Substitutions in a nanobody directed at a TfoX/Sxy family protein

The target was a TfoX/Sxy family protein, or possibly one domain of it: MNSTPRLLHDRFLFDAAFNEVRDIDAPVHEGAMFGCPAAFVGRHIAFCVYGSGLGIKLPAERAAALVQSGRAFAFQPYGRSAMNEWVELRIERDRVDEIAPVLAEAIRFAQRDQSGA

The starting nanobody was: EVQLVESGGGLVQPGGSLTLSCAASGFTVSDYNMAWYRQAPGKKRELVAAILSGDDYIYMDSVKGRFTISRDNAKNSVYLQMNSLRAEDTAVYYCARFGSTTSTYASWGQGTLVTVSS

Folding the sequences together gives this model.
Amino acid sequence: MNSTPRLLHDRFLFDAAFNEVRDIDAPVHEGAMFGCPAAFVGRHIAFCVYGSGLGIKLPAERAAALVQSGRAFAFQPYGRSAMNEWVELRIERDRVDEIAPVLAEAIRFAQRDQSGA
Amino acid sequence: EVQLVESGGGLVQPGGSLTLSCAASGFTVSDYNMAWYRQAPGKKRELVAAILSGDDYIYMDSVKGRFTISRDNAKNSVYLQMNSLRAEDTAVYYCARFGSTTSTYASWGQGTLVTVSS
């Protein structure tokens, strides 16, 4: 039985992304998803770093529109099929501020998925 | 061609108000996340407010209740109403659209300077 090779996830990229949204009007906190550093609202993930890219969770139609318009890549961790509520953005740490609105969009989506607060 | 043109900056006293405008061309503002960022000298550019897809709004905690972002689809424009201005709000303010993929994630205007000084 073959295991997937372990990826080193860019912790500095995650810290940069989290810092762009930590002070917005939403209760975002840090956690992990399968070893990937991730941002959460409650139990719902908003975004993570997978290897050197940002995985961002959005409503399926929104994610599809971003991929179809060339504004994001399909998110395919470990070579799996594209996940329909996820996109991947590839960006250098020093430009992460340029995507803060997309990170915030994911945070609002995670807020809306909350049931029973 | 995508263009974003900011206007409305100026010199204002603490406690004063300004309205910033962003006229967009080459795309429809309602199809995109639109945002205002600001950059003070020697500081990192930071998100101030955004209108997200689905008509949600985000604000920095420090401006919430003082600043209001809005959109006028008929004029294809985005605004930032700034009230109760403080010295720490002094910065160049930029209108931004989330851009395309790997090399540029935002389209930026040239910026408009807001100076809050007595």

All structures and outcomes were predicted computationally, and none was tested by experiment. Numbering is sequential along each chain, and residues belong to the nanobody unless assigned to the target.

The site centred on a helical stretch of the target, with acidic D97, E98 and E105, nonpolar I99, A100, V102 and A104, and basic R108 and R112. Target strand residue L89 and loops around I24 and I91 flanked it. The starting nanobody served as the first lead.

The first variant combined N to D at position 33 in CDR1 with T to R at position 104 and Y to L at position 105 in CDR3. N33 had hydrogen-bonded to target E105, T104 had grazed target E98, and Y105 had rested against target I91 and E98. With these substitutions in place, predicted engagement was worse than for the current lead. No reliable pose emerged, and no single substitution could be blamed.

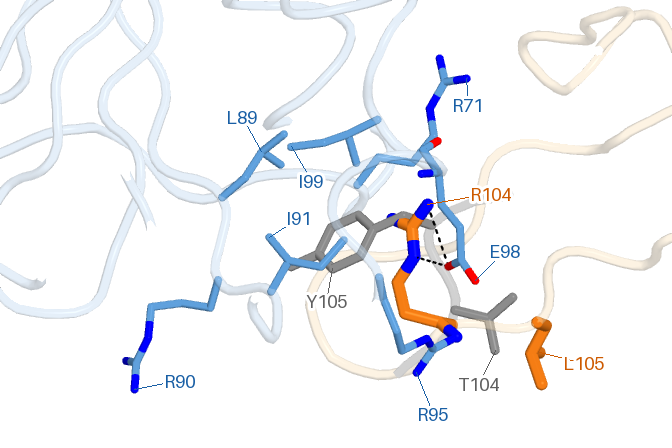
Substitutions T104R and Y105L near target I91 and E98, with old side chains gray, new ones orange and target residues blue. The close-ups each come from a single predicted structure, whose polar contacts are dashed; the discussion ignores those that don't recur across predictions.

Y to A at position 105, alone, removed the ring lying against target I91 and E98. Following this substitution, the modelled complex showed impaired binding. Its pose was uncertain, but the ring probably helped to seat CDR3 in the starting design.

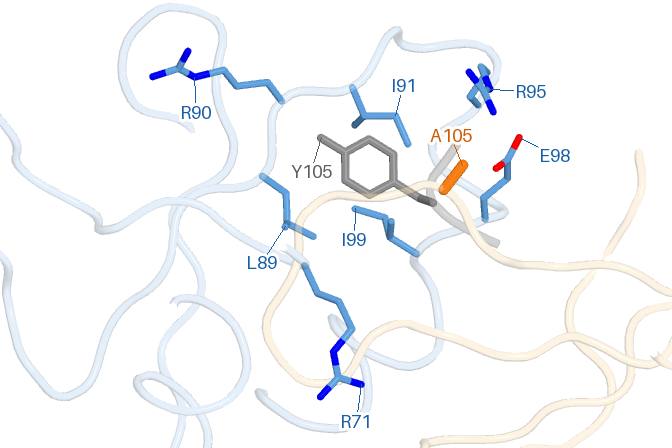
Y105A laid onto the starting pose, near target I91, R95 and E98.

Next came Y to F at position 32, G to N at position 54 and F to W at position 98, one in each CDR. Y32 had brushed target R71, G54 had lacked a steady partner, and F98 had contacted target L89, I99 and V102. After these substitutions, the nanobody showed a large gain in predicted affinity and became the current lead. W98 lay against target L66, I99, P101 and V102, F32 met target R71, and N54 remained free. The larger ring plausibly filled the nonpolar patch better, although its contribution was not isolated.

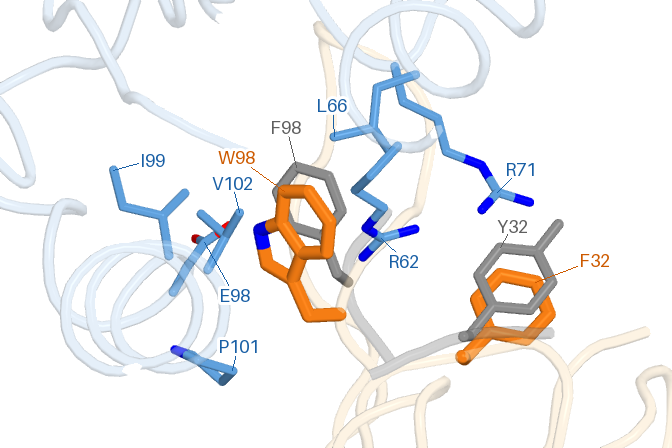
F98W and Y32F near target L66, R71, I99, P101 and V102.

N to D at position 33 was then made alone, replacing the amide bonded to target E105. Predicted affinity improved, and the substitution was carried forward. D33 formed a salt bridge with target R62, which apparently outweighed both the like charge of target E105 nearby and the loss of some CDR2 contacts.

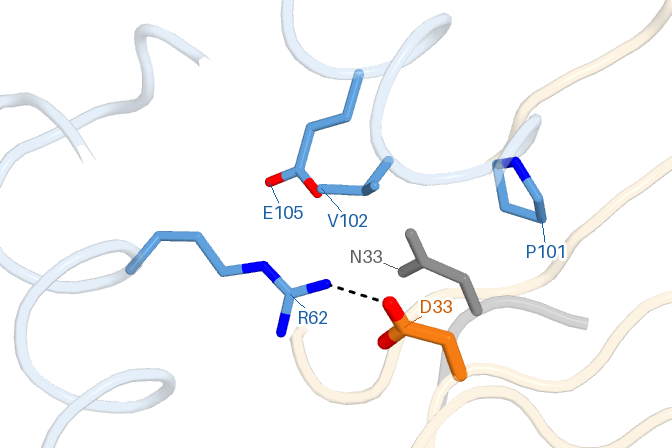
N33D near target R62 and E105.

I to W at position 58 enlarged a CDR2 side chain that sat against target A104. Under this substitution, the computed interface became far weaker. W58 reached target I24 as well, but S53 lost a hydrogen bond to target R62 and framework Y37 lost one to the backbone of target E98. The bulky ring may have disturbed the fit along the helix.

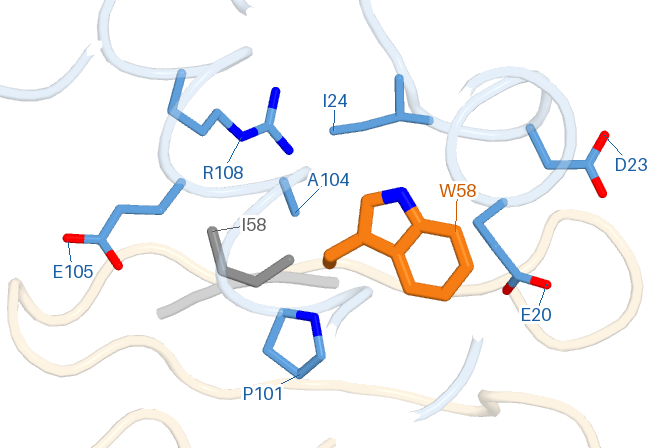
I58W near target I24, A104 and R108.

Y to A at position 105 was repeated in the current lead, where the tyrosine touched target I91, R95 and E98 and hydrogen-bonded to the backbone of target E92. With alanine in place, the target was predicted to be engaged about as well as before, and the lead was retained. A105 only skimmed target R95 and E98. Contacts acquired since the start may have made the ring less necessary.

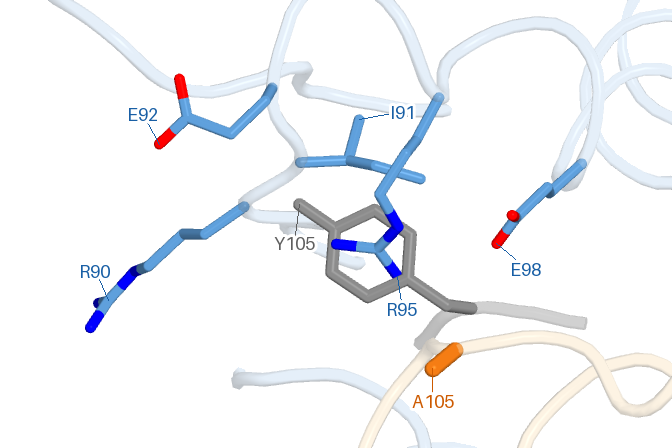
Y105A near target I91, E92, R95 and E98.

Y to F at position 59 removed the hydroxyl from a CDR2 residue in slight contact with target I24 and R108. The modelled complex showed essentially unchanged binding, and tyrosine was kept. F59 was similarly peripheral, suggesting that the hydroxyl contributed little.

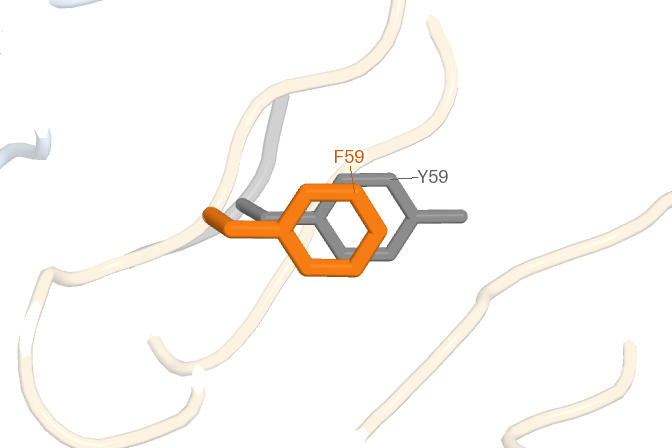
Y59F, with no target residue close enough to be drawn.

Another variant joined D to Q at position 56, I to M at position 58 and Y to M at position 105. D56 in CDR2 had grazed target R112, I58 had met target A104, and Y105 had contacted target I91, E92, R95 and E98. After these substitutions, the nanobody showed a large loss in predicted affinity relative to the current lead. It could not be placed reliably, leaving the cause unresolved.

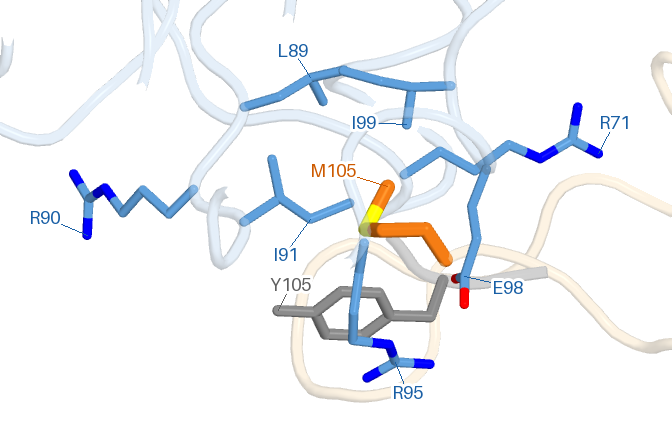
Y105M near target I91, R95 and E98.

I to L at position 58 moved the branch point of the side chain facing target A104. Predicted affinity was compromised. Leucine kept that contact, but L47 and A50 parted from target P101, and Y37 lost its bond to target E98. Since the two residues are equal in size, shape probably mattered.

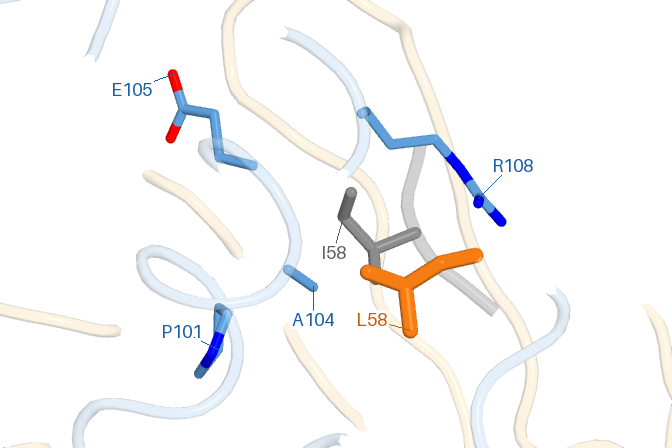
I58L near target P101 and A104.

T to R at position 104 put a positive charge where threonine had leaned on target L89. Under this substitution, the computed interface became neither clearly stronger nor weaker, and the lead stood. R104 made a salt bridge with target E92 and a hydrogen bond to the backbone of target R90. The cost of desolvating and ordering arginine may have cancelled their benefit.

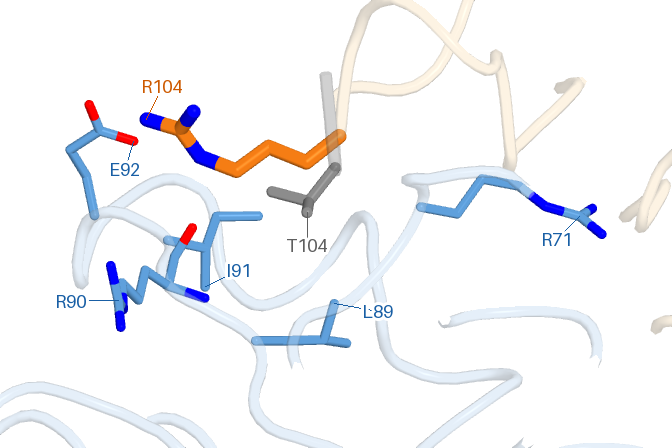
T104R near target L89, R90 and E92.

D to T at position 31 altered a CDR1 residue whose backbone hydrogen-bonded to target R71. With threonine in place, predicted engagement roughly matched that of the current lead, which was kept. T31 only brushed target R71, while the Y57 backbone gained a bond to target R108 and M60 met target I24, perhaps in compensation.

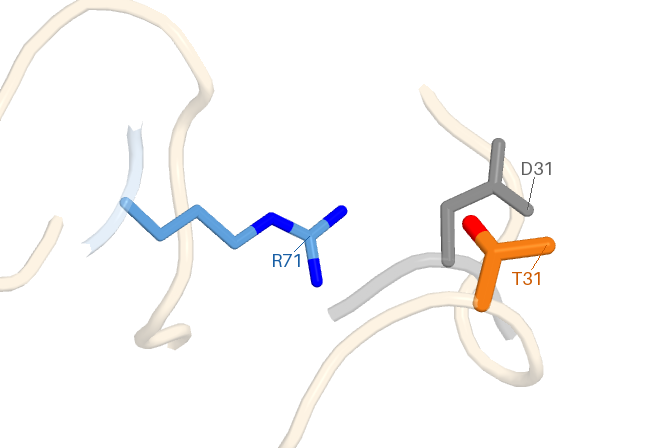
D31T beside target R71.

I to Y at position 58 placed a phenol ring at the contact with target A104. Following this substitution, modelled binding was severely impaired. Y58 touched target I24, A104, E105 and R108 and hydrogen-bonded to the backbone of target A104, yet Y37 lost its bond to target E98 and L47 left target P101. As with tryptophan, added local contact seemed to come at the expense of fit elsewhere.

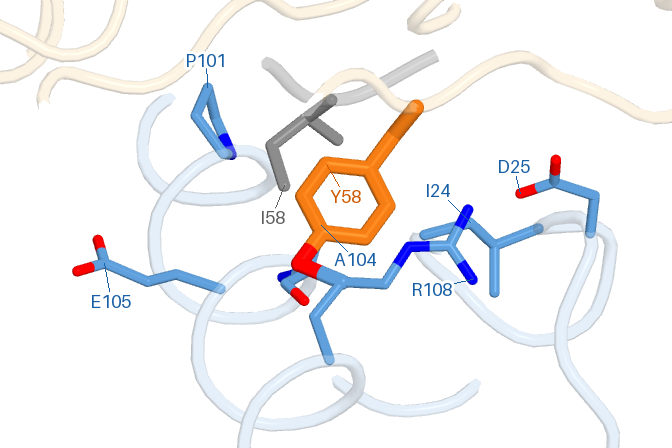
I58Y near target I24, A104, E105 and R108.

S to Y at position 100 enlarged a CDR3 residue that lightly touched target G70 and R71. After this substitution, predicted affinity fell far below that of the current lead. Y100 lay against target R71, while framework D61 came near the like charge of target D23. An unfavorable adjustment of the whole domain was possible, but the contacts did not clearly explain so large a loss.

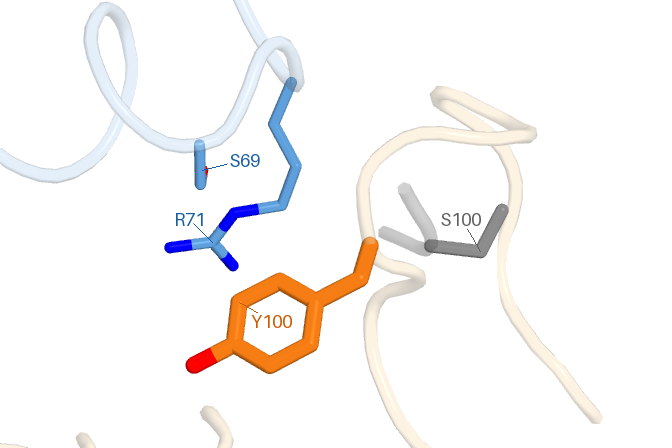
S100Y near target S69 and R71.

T to G at position 104 removed the side chain resting on target L89. Predicted affinity was essentially unaltered, and threonine was retained. Glycine made only glancing contacts and Y105 lost some of its own, but T102 settled against target R71, A72 and F73. The loop apparently could trade one set of contacts for another.

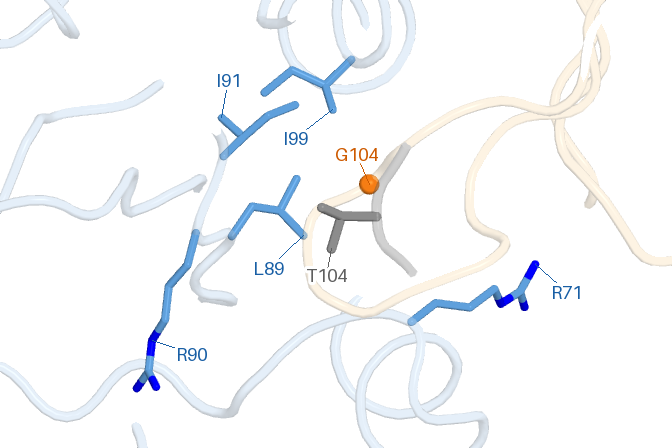
T104G near target R71, L89 and I99.

T to N at position 102 changed a CDR3 residue with no steady target contact in the current lead. Under this substitution, the computed interface became far stronger, and the variant took the lead. N102 formed a backbone-to-backbone hydrogen bond with target S69, and D33 and L52 closed onto target P101, although F32 left target R71. Because the new bond involved the main chain, asparagine may have acted by favoring a suitable loop conformation.

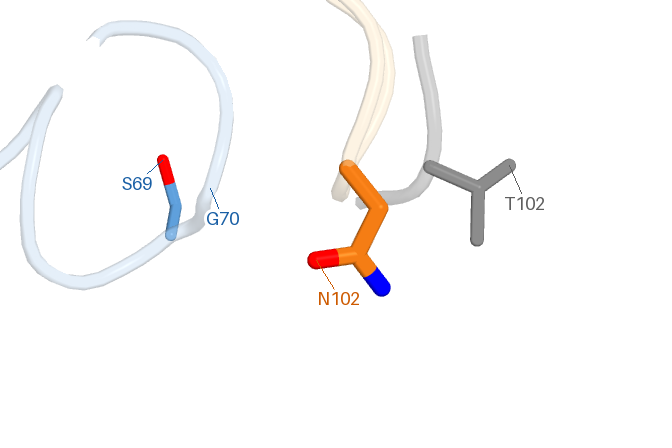
T102N near target S69 and G70.

CDR3 then received N to S at position 102, T to R at position 104 and A to R at position 106. N102 had bonded to target S69, T104 now rested on target I91, and A106 had held target E98 through packing and a backbone hydrogen bond. With all three in place, predicted engagement was far worse than for the current lead. The pose shifted and both backbone bonds disappeared. R104 paired with target E98, but both arginines approached target R95, so repulsion may have contributed, though the effects could not be separated.

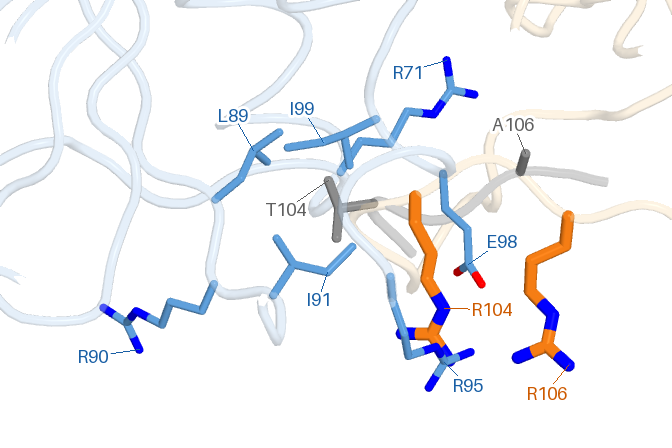
T104R and A106R near target I91, R95 and E98.

A to Y at position 106 enlarged the residue held against target E98. Following this substitution, the modelled complex showed greatly impaired binding. No dependable pose was obtained, so crowding of the backbone hydrogen bond remained a conjecture.

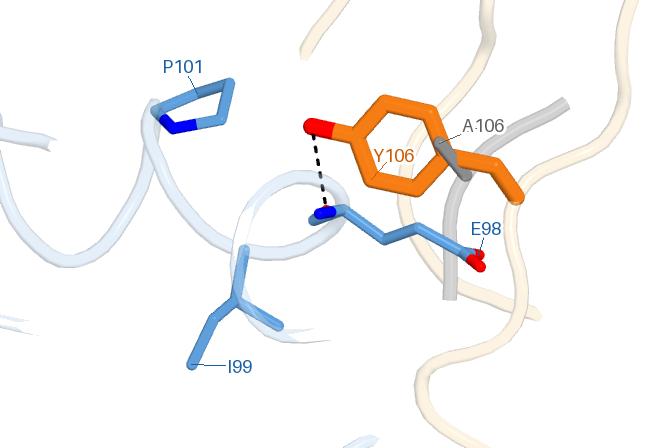
A106Y near target E98, I99 and P101.

The best design overall carried F32, D33, N54, W98 and N102. It had a confidently modelled interface and was predicted to bind far better than the start: EVQLVESGGGLVQPGGSLTLSCAASGFTVSDFDMAWYRQAPGKKRELVAAILSNDDYIYMDSVKGRFTISRDNAKNSVYLQMNSLRAEDTAVYYCARWGSTNSTYASWGQGTLVTVSS

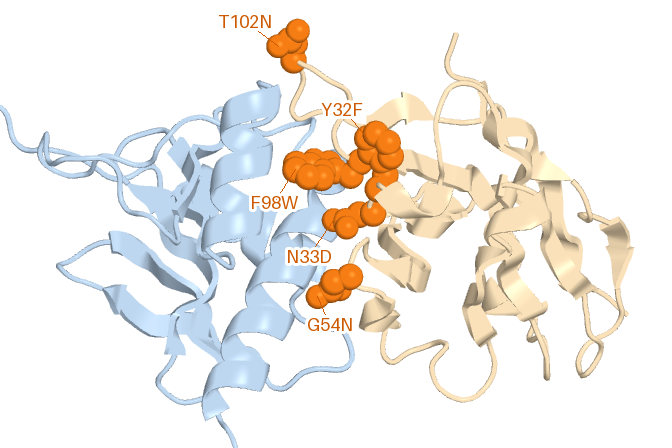
The final complex, with the target pale blue, the nanobody pale orange and side chains that differ from the start as orange spheres.

Taken together, the predictions favored a binder fitted closely along the target helix. W98 covered target L66, I99, P101 and V102, suggesting a preference for a large aromatic residue, although it arrived together with F32 and N54. Single substitutions supported aspartate at position 33, opposite target R62, and asparagine at position 102, beside target S69. Isoleucine at position 58 outperformed leucine, tyrosine and tryptophan, and a small residue suited position 106 against target E98. Around these, Y37 and R45 held target D97, W108 held target E98, D56 paired with target R112, and Y59 and K64 engaged target D25.

Positions 31, 59 and 104 tolerated the single substitutions tried, while tyrosine at position 105 mattered in the starting design but was dispensable in a later lead. The predictions argued against bulky residues at positions 58, 100 and 106 and, more tentatively, against clustered positive charge near target R95.